Target, the bacterial large ribosomal subunit protein bL21: MFAIIETGGKQYRVQEGWRFNVERLDAAAGSEFVLDKVLLVNNGGTIAVGSPYLDGGKVTCEVLAHGRDKKVVVFKKRRRKDSAVKRGHRQEFTTLKVKAISA

Starting binder, a nanobody (VHH): DVQLVESGGGLVQAGGSLRLSCAASGFTSSNAFMYWGRQAPGKGREWVSGIDGSGTYTAYASSVKGRFTISRDNAKNTLYLQMNNLKPEDTALYYCARYDDIGFGEVRLYWGQGTQVTVSS

In silico complex, binder last:
């Protein structure tokens, strides 16, 4: 059984018990979070596909943690020759654990 | 770089059959979930049939169940839809879609341009 959900402008294939990182959500670690933009559910041979989202589709998650993918690795081969692009954007993320998939 | 190309559409009499093909190219994974959808004139898109990457799980919309058969040949990167006992209501632009795995749990939806099926009474 799996679902495809959309959050933060991105789409993810998820199964119960899986952990995955998404764009930062406004939710406390340890709380429950429901993803309600469900594009598709495959339930052991029963497949439902939304147009674009399934009515009543939801994926219930536990919020495990928040973090930043901020560690910009500065690769300087030469100080004057190469300018590796340093972007000031921090990729904030939320780690979710899938508790239940329902349609 | 990635491409989905449908073929096999045409004009057919009610009760007839057609076989649609969707050739996939430029994708790095053979195990993506794929499906057929259709869009009748003046209507929204309707899901028709889906198949998992291995071909083990298939599903059908109630309106086509028992008449349509989805299959895939992963060696040829090709998705098929065998359509039997066609009805005028099946008239639509048929398109294939693929949820491609792009890493770290993220997927991306790609669509073909579609192939027209017209069922005359």
């Amino acid at each position: 059984m799996f679902a495809i959900i959309e959050t933060g402008g991105k789409q993810y294939r998820v199964q119960e018990g899986w952990r995955f990182n998404v764009e930062r959500l406004d939710a406390a670690a340890g709380s429950e979070f429901v993803l309600d933009k469900v594009l598709l559910v495959n339930n052991g041979g029963t497949i439902a596909v939304g147009s674009p989202y399934l009515d009543g589709g939801k994926v219930t998650c536990e919020v495990l943690a928040h973090g930043r993918d901020k560690k910009v690795v500065v690769f300087k081969k030469r100080r004057r020759k190469d300018s590796a692009v340093k972007r000031g954007h921090r990729q904030e993320f939320t780690t979710l654990k899938v508790k239940a998939i329902s349609a | 770089d990635v491409q989905l190309v449908e073929s096999g559409g045409g004009l057919v009499q009610a009760g007839g059959s057609l076989r649609l093909s969707c050739a996939a190219s430029g994708f790095t994974s053979s195990n993506a979930f794929m499906y057929w959808g259709r869009q009748a004139p003046g209507k929204g898109r309707e899901w028709v049939s889906g198949i998992d990457g291995s071909g083990t799980y298939t599903a059908y919309a109630s309106s086509v169940k028992g008449r349509f058969t989805i299959s895939r040949d992963n060696a040829k990167n090709t998705l098929y839809l065998q359509m039997n006992n066609l009805k005028p209501e099946d008239t639509a632009l048929y398109y294939c879609a693929r949820y491609d795995d792009i890493g770290f749990g993220e997927v991306r939806l790609y669509w073909g341009q579609g192939t027209q099926v017209t069922v005359s009474s």

Residues are numbered sequentially along each chain, not by an antibody scheme. All structures here are computed models, and all binding outcomes are predictions drawn from them rather than measurements.

The site lies mostly on the target's β-strands. In the binder's third variable loop, CDR3, G105 and V107 form backbone-to-backbone hydrogen bonds with target R13 and Q11, respectively. Binder V107 also rests against target Q11 and Y12, binder E106 against target K10 and Y12, and binder Y99 against target I4 and L39.

The rest of the site is largely hydrophobic. Binder F33, in CDR1, meets target L40 and I47, and the framework residue W47 covers target V49. From CDR2, A59 touches target I47 and Y57 lies over target G44 and G45.

Each variant is built on and compared with the reference, meaning the best design so far. Mutations always refer to the binder.

## Variant 1: Y57T and Y99V

After Y57T in CDR2 and Y99V in CDR3, the binder is predicted to bind tighter, and both mutations enter the reference. T57 gives up the tyrosine's contact with target G44 and G45, while V99 keeps target I4 but leaves L39.

The binder also shifts. Its F33 and A59 lose their hold on the hydrophobic patch, its Y35 reaches target L40, and its R45 and L109 gain backbone hydrogen bonds to target S51 and Q11, respectively. Smaller side chains may allow a better seating, though neither mutation can be credited alone.

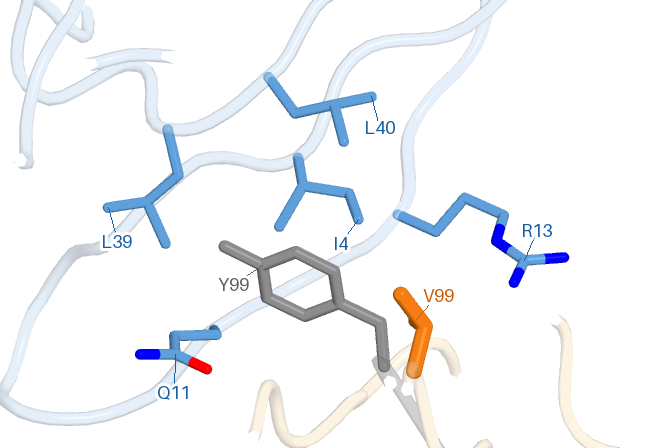
Y99V is shown with target I4, Q11, R13, L39 and L40, with the old side chain gray, the new one orange and target residues blue. Only one of the repeated predictions is pictured each time, with dashes for its possible hydrogen bonds; the text goes by what most predictions agree on, which may be fewer bonds.

## Variant 2: V107A

With V107A in place, predicted binding is far worse than for the reference. The valine sits against target I4, Q11 and Y12, and with alanine the model finds no reliable binding position. Alanine could make the same backbone hydrogen bond to target Q11, so the missing side-chain bulk is the likely cause.

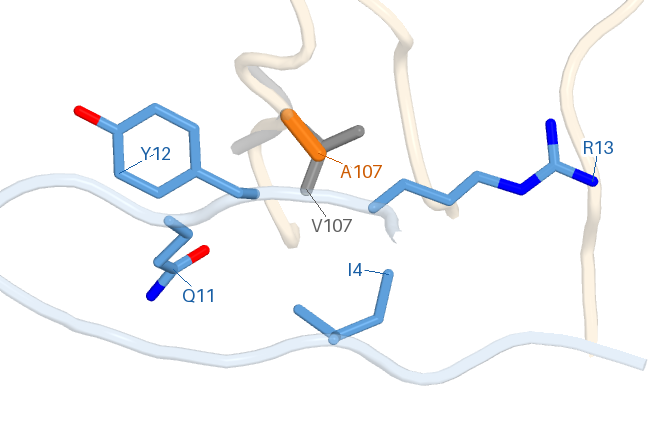
V107A is shown with target I4, Q11, Y12 and R13.

## Variant 3: F33R

The F33R variant is expected to bind about as tightly as the reference, which keeps F33. The phenylalanine now only grazes target I47, so there is probably little to lose. Arginine brings a positive charge near target R13, an unfavorable pairing that small changes elsewhere may offset: binder Y35 trades target V49 for I47, and binder W111 picks up target V49.

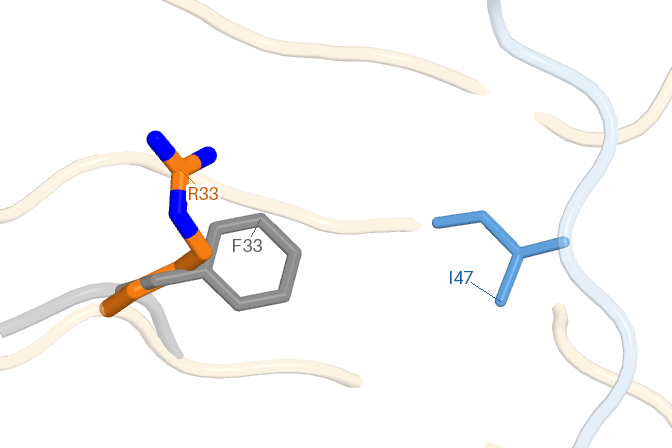
F33R is shown beside target I47.

## Variant 4: E106L

After E106L, the binder is predicted to bind far more loosely. The CDR3 glutamate lies against target K10 and Y12, whereas the leucine variant cannot be placed with confidence. Leucine is similar in size but uncharged, which suggests that a negative charge near the lysine matters.

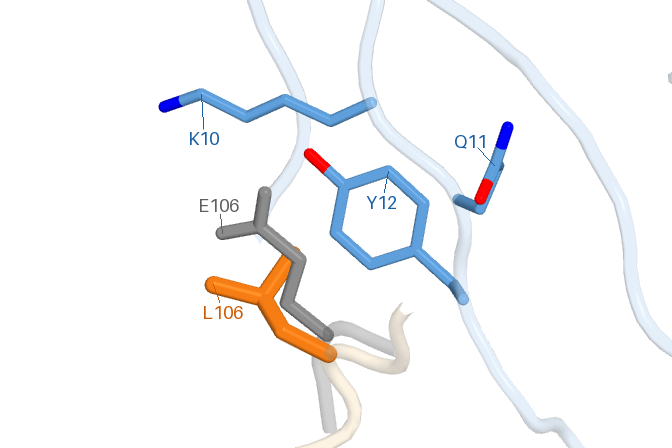
E106L is shown with target K10, Q11 and Y12.

## Variant 5: I102L and E106W

With I102L and E106W in CDR3, the modelled binder engages the target less well than the reference does. Neither residue at 102 makes a lasting contact, and W106 still meets target K10 and Y12. However, binder G105 loses its hydrogen bond with target R13, and binder L109 leaves target L39. The bulky tryptophan may disturb the loop, but I102L could contribute.

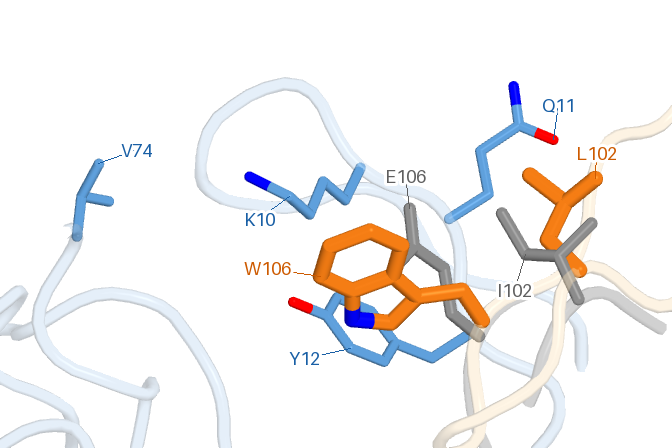
E106W and I102L are shown with target K10, Q11, Y12 and V74.

## Variant 6: V99Y and L109H

The variant carrying V99Y and L109H is predicted to bind less tightly than the reference. The restored Y99 touches target I4 and L40. H109 only brushes target Q11, losing the leucine's backbone hydrogen bond there and its contacts with target I4 and L39.

The binder shifts, returning its F33 and A59 to target I47 and breaking the bond from its R45 to target S51. This resembles the starting arrangement and hints that tyrosine at 99 favors that seating, although L109H confounds the comparison.

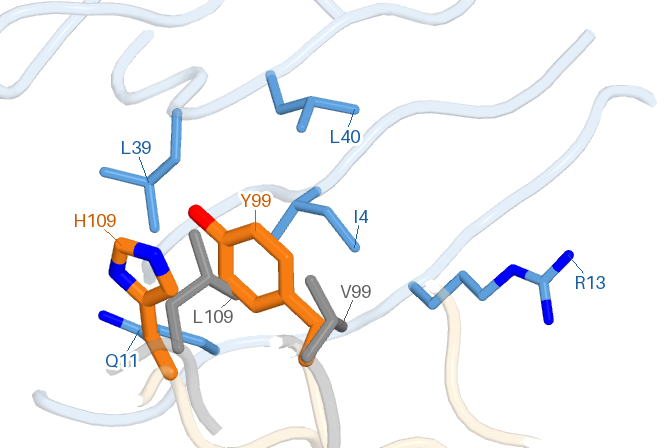
V99Y and L109H are shown with target I4, Q11, R13, L39 and L40.

## Variant 7: F104Q and V107W

After F104Q and V107W, binding is expected to be far looser, and no dependable complex emerges. Binder F104 has no consistent target contact, whereas V107 fits among target I4, Q11 and Y12. Tryptophan may be too large for that space, though an effect of F104Q on the loop cannot be excluded.

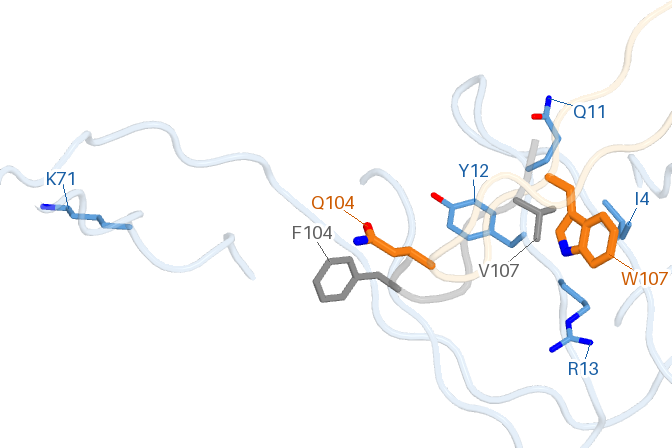
V107W and F104Q are shown with target I4, Q11, Y12, R13 and K71.

## Variant 8: E106Y

With E106Y in place, computed engagement falls far below that of the reference. Tyrosine might in principle lie against target K10 and Y12 as the glutamate does, but the binder's placement becomes uncertain. Losing the negative charge is again a plausible cause.

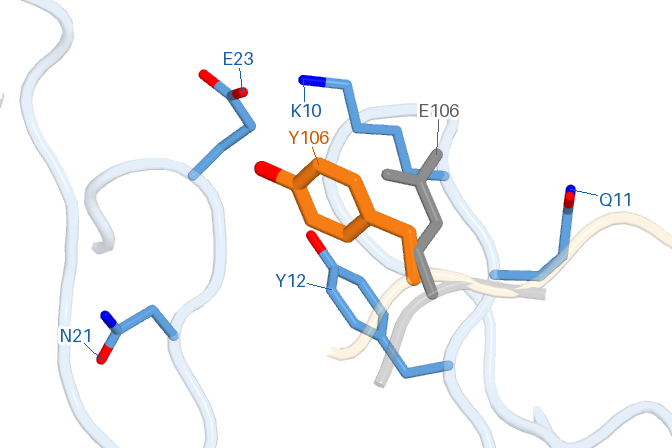
E106Y is shown with target K10, Q11, Y12, N21 and E23.

## Variant 9: V107D

The V107D variant is predicted to bind far less tightly than the reference, with no convincing bound arrangement. Taking the valine's place beside target I4 and Y12 would strip water from a charged group, which is costly. Together with alanine and tryptophan, this suggests that the spot suits a medium-sized hydrophobic residue.

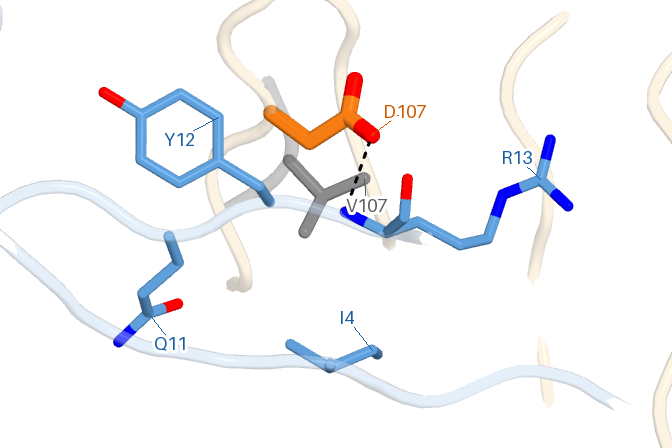
V107D is shown with target I4, Q11, Y12 and R13.

## Variant 10: G105P and R108L

After G105P and R108L in CDR3, the binder is expected to bind more loosely. P105 keeps the backbone bond with target R13 and reaches target F20, while binder F104 gains target W18. L108, like the arginine, only skims target Q11. These contacts do not explain the loss, and either mutation could be responsible.

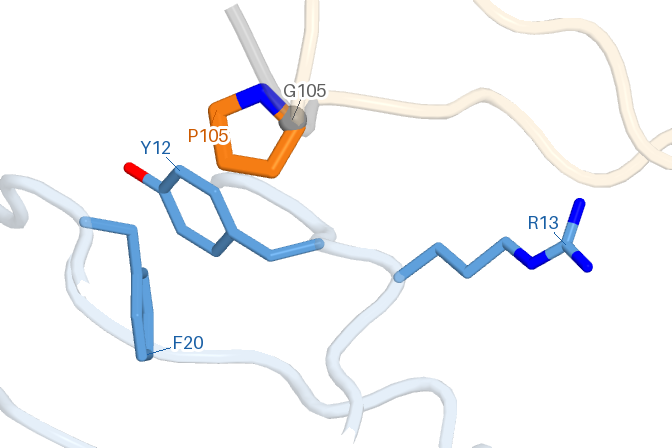
G105P is shown with target Y12, R13 and F20.

## Variant 11: G105Y

With G105Y in place, the target is predicted to be engaged better, and this variant becomes the reference. Glycine offers only its backbone bond with target R13. Tyrosine keeps it, lays its ring against target Y12 and F20, and hydrogen-bonds to the backbone of target N21. The gain probably comes from covering an aromatic surface while also finding a polar partner.

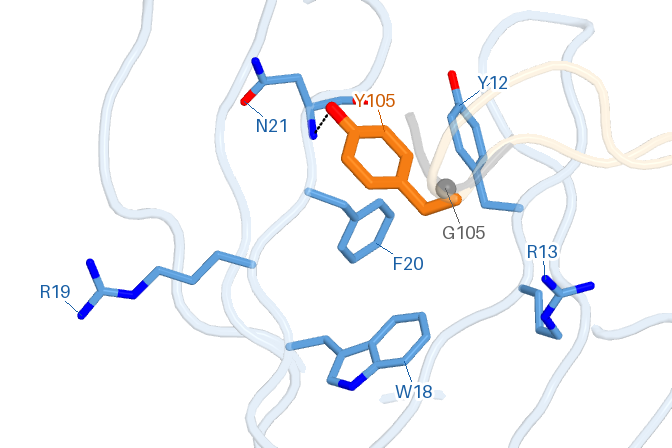
G105Y is shown with target Y12, R13, W18, R19, F20 and N21.

## Variant 12: Y105D

The Y105D variant is computed to bind far less tightly than the new reference. Aspartate retains the backbone bond with target R13 and touches target W18, but loses the tyrosine's interactions with target Y12, F20 and N21. A short, charged side chain seems poorly matched to this aromatic surface.

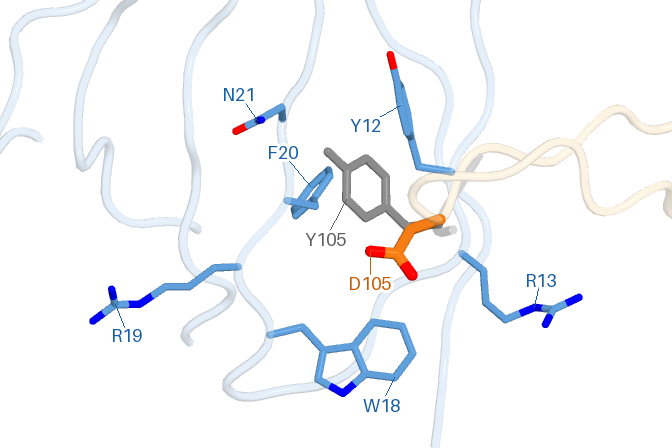
Y105D is shown with target Y12, R13, W18, F20 and N21.

## Variant 13: E106T

After E106T, the binder is predicted to bind more loosely. Threonine loses target K10 and makes only glancing contact with target Q11 and Y12. Both the glutamate's reach and its charge may count, although the contacts do not show why threonine costs less than leucine or tyrosine did on the earlier reference.

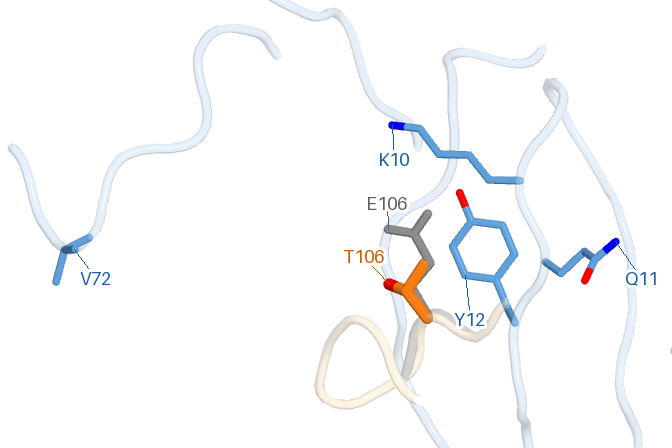
E106T is shown with target K10, Q11, Y12 and V72.

## Variant 14: V99A and I102V

With V99A and I102V in place, modelled engagement is far worse than for the reference, and the binder has no well-defined position. Binder V99 rests on target I4, while I102 has no regular target partner. Alanine may be too short to maintain the contact from 99, but the paired change leaves that unproven.

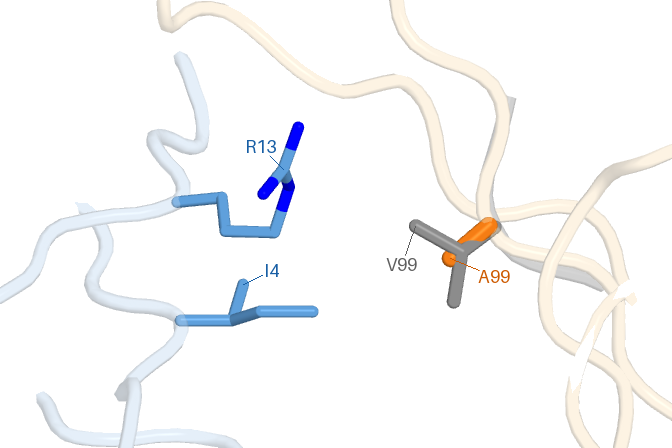
V99A is shown with target I4 and R13.

## Variant 15: R108Y

The R108Y variant is expected to bind far less tightly than the reference. Arginine lightly touches target G9 and Q11, and tyrosine makes fuller contact with that glutamine, so the contacts do not account for the drop. A residue with little direct contact is not necessarily free to change.

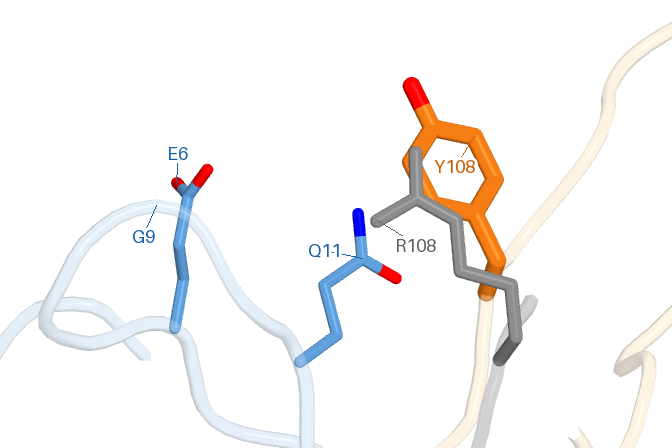
R108Y is shown with target E6, G9 and Q11.

## Variant 16: Y110D

After Y110D, at the end of CDR3, predicted binding is looser. Neither residue stays in contact with the target, so the interface offers no direct explanation. The tyrosine may help support the loop, or the added charge may be unfavorable.

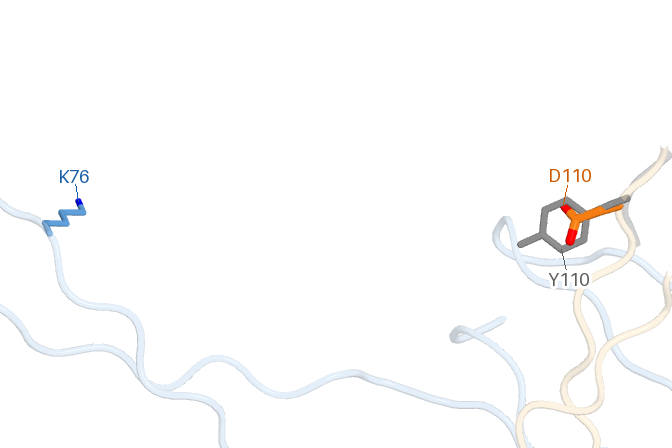
Y110D is shown with target K76.

## Variant 17: Y35M

With Y35M in CDR1, the binder is predicted to engage the target better, and the mutation joins the reference. Methionine touches target L40 and V49 just as tyrosine does. Around it, binder F33 regains target I47, binder W111 reaches target V49, and binder R45 moves its packing from target S51 to V49. A slimmer, flexible side chain may let these neighbors settle onto the hydrophobic patch.

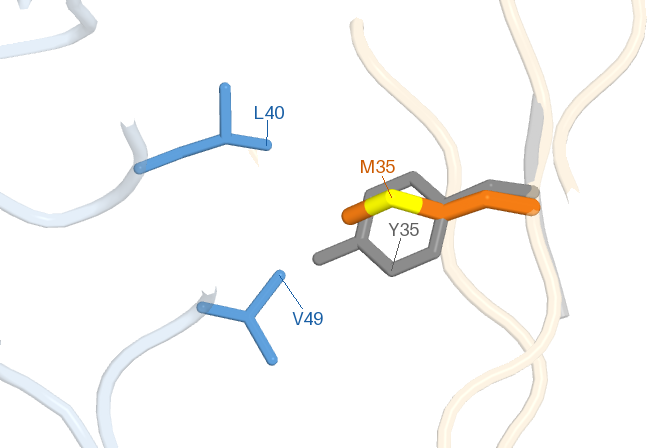
Y35M is shown with target L40 and V49.

## Variant 18: Y105W

The Y105W variant is computed to bind about as tightly as the reference, so Y105 stays. In the current reference, the tyrosine lies against target W18 and F20 and hydrogen-bonds to the backbones of target R13 and R19. Tryptophan reproduces all of this, suggesting that either aromatic side chain with a hydrogen-bond donor can serve.

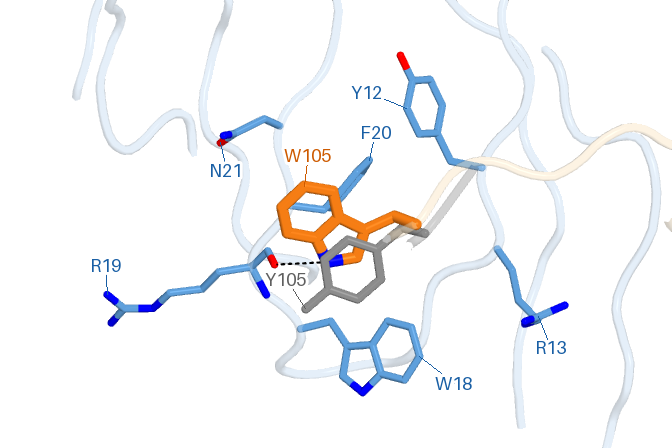
Y105W is shown with target R13, W18, R19 and F20.

## Variant 19: E106P

After E106P, the binder is predicted to bind far more loosely. The glutamate rests against target K10, while the proline variant yields no trustworthy complex. Proline removes the charge and restricts the backbone, which may upset the flanking hydrogen bonds from binder Y105 and V107.

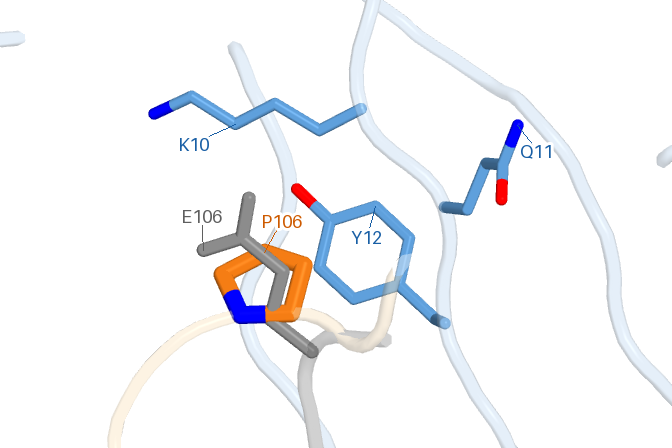
E106P is shown with target K10, Q11 and Y12.

## The final design

The best design overall is variant 17: DVQLVESGGGLVQAGGSLRLSCAASGFTSSNAFMMWGRQAPGKGREWVSGIDGSGTTTAYASSVKGRFTISRDNAKNTLYLQMNNLKPEDTALYYCARVDDIGFYEVRLYWGQGTQVTVSS

It carries Y35M, Y57T, Y99V and G105Y, and is predicted to bind far better than the starting nanobody. Its interface is modelled with confidence and includes a salt bridge between binder D101 and target R13, which no variant tests directly.

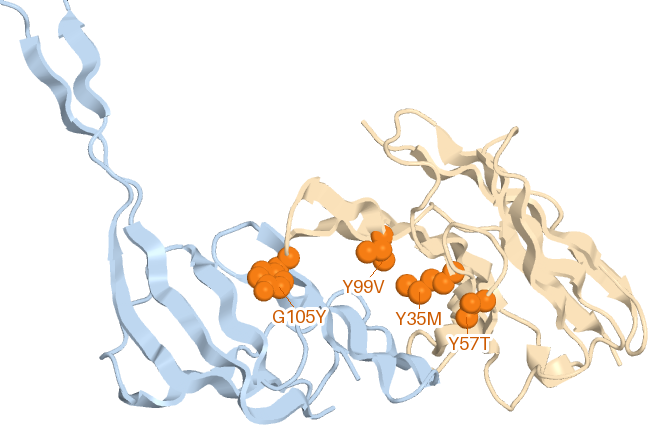
The final complex is shown with the target pale blue, the binder pale orange and the side chains that differ from the start as orange spheres.

## What this target wants

The predictions favor a CDR3 that hydrogen-bonds along the target strand at Q11 and R13 through the backbone of binder positions 105, 107 and 109. Position 105 does best with tyrosine or tryptophan against target W18 and F20. Glutamate at 106, beside target K10, outperforms every replacement tried. Valine suits both 107 and 99 next to target I4, although the evidence for 99 comes only from paired mutations.

On the target's L40, I47 and V49 patch, the predictions favor hydrophobic cover, with methionine preferred to tyrosine at binder position 35 and support from binder F33, W47 and W111.

They argue against shrinking or charging binder V107, and probably against enlarging it. Also avoid aspartate at 105, and be cautious with binder R108 and Y110, where the substitutions tried weaken predicted binding even though these residues have little or no contact with the target.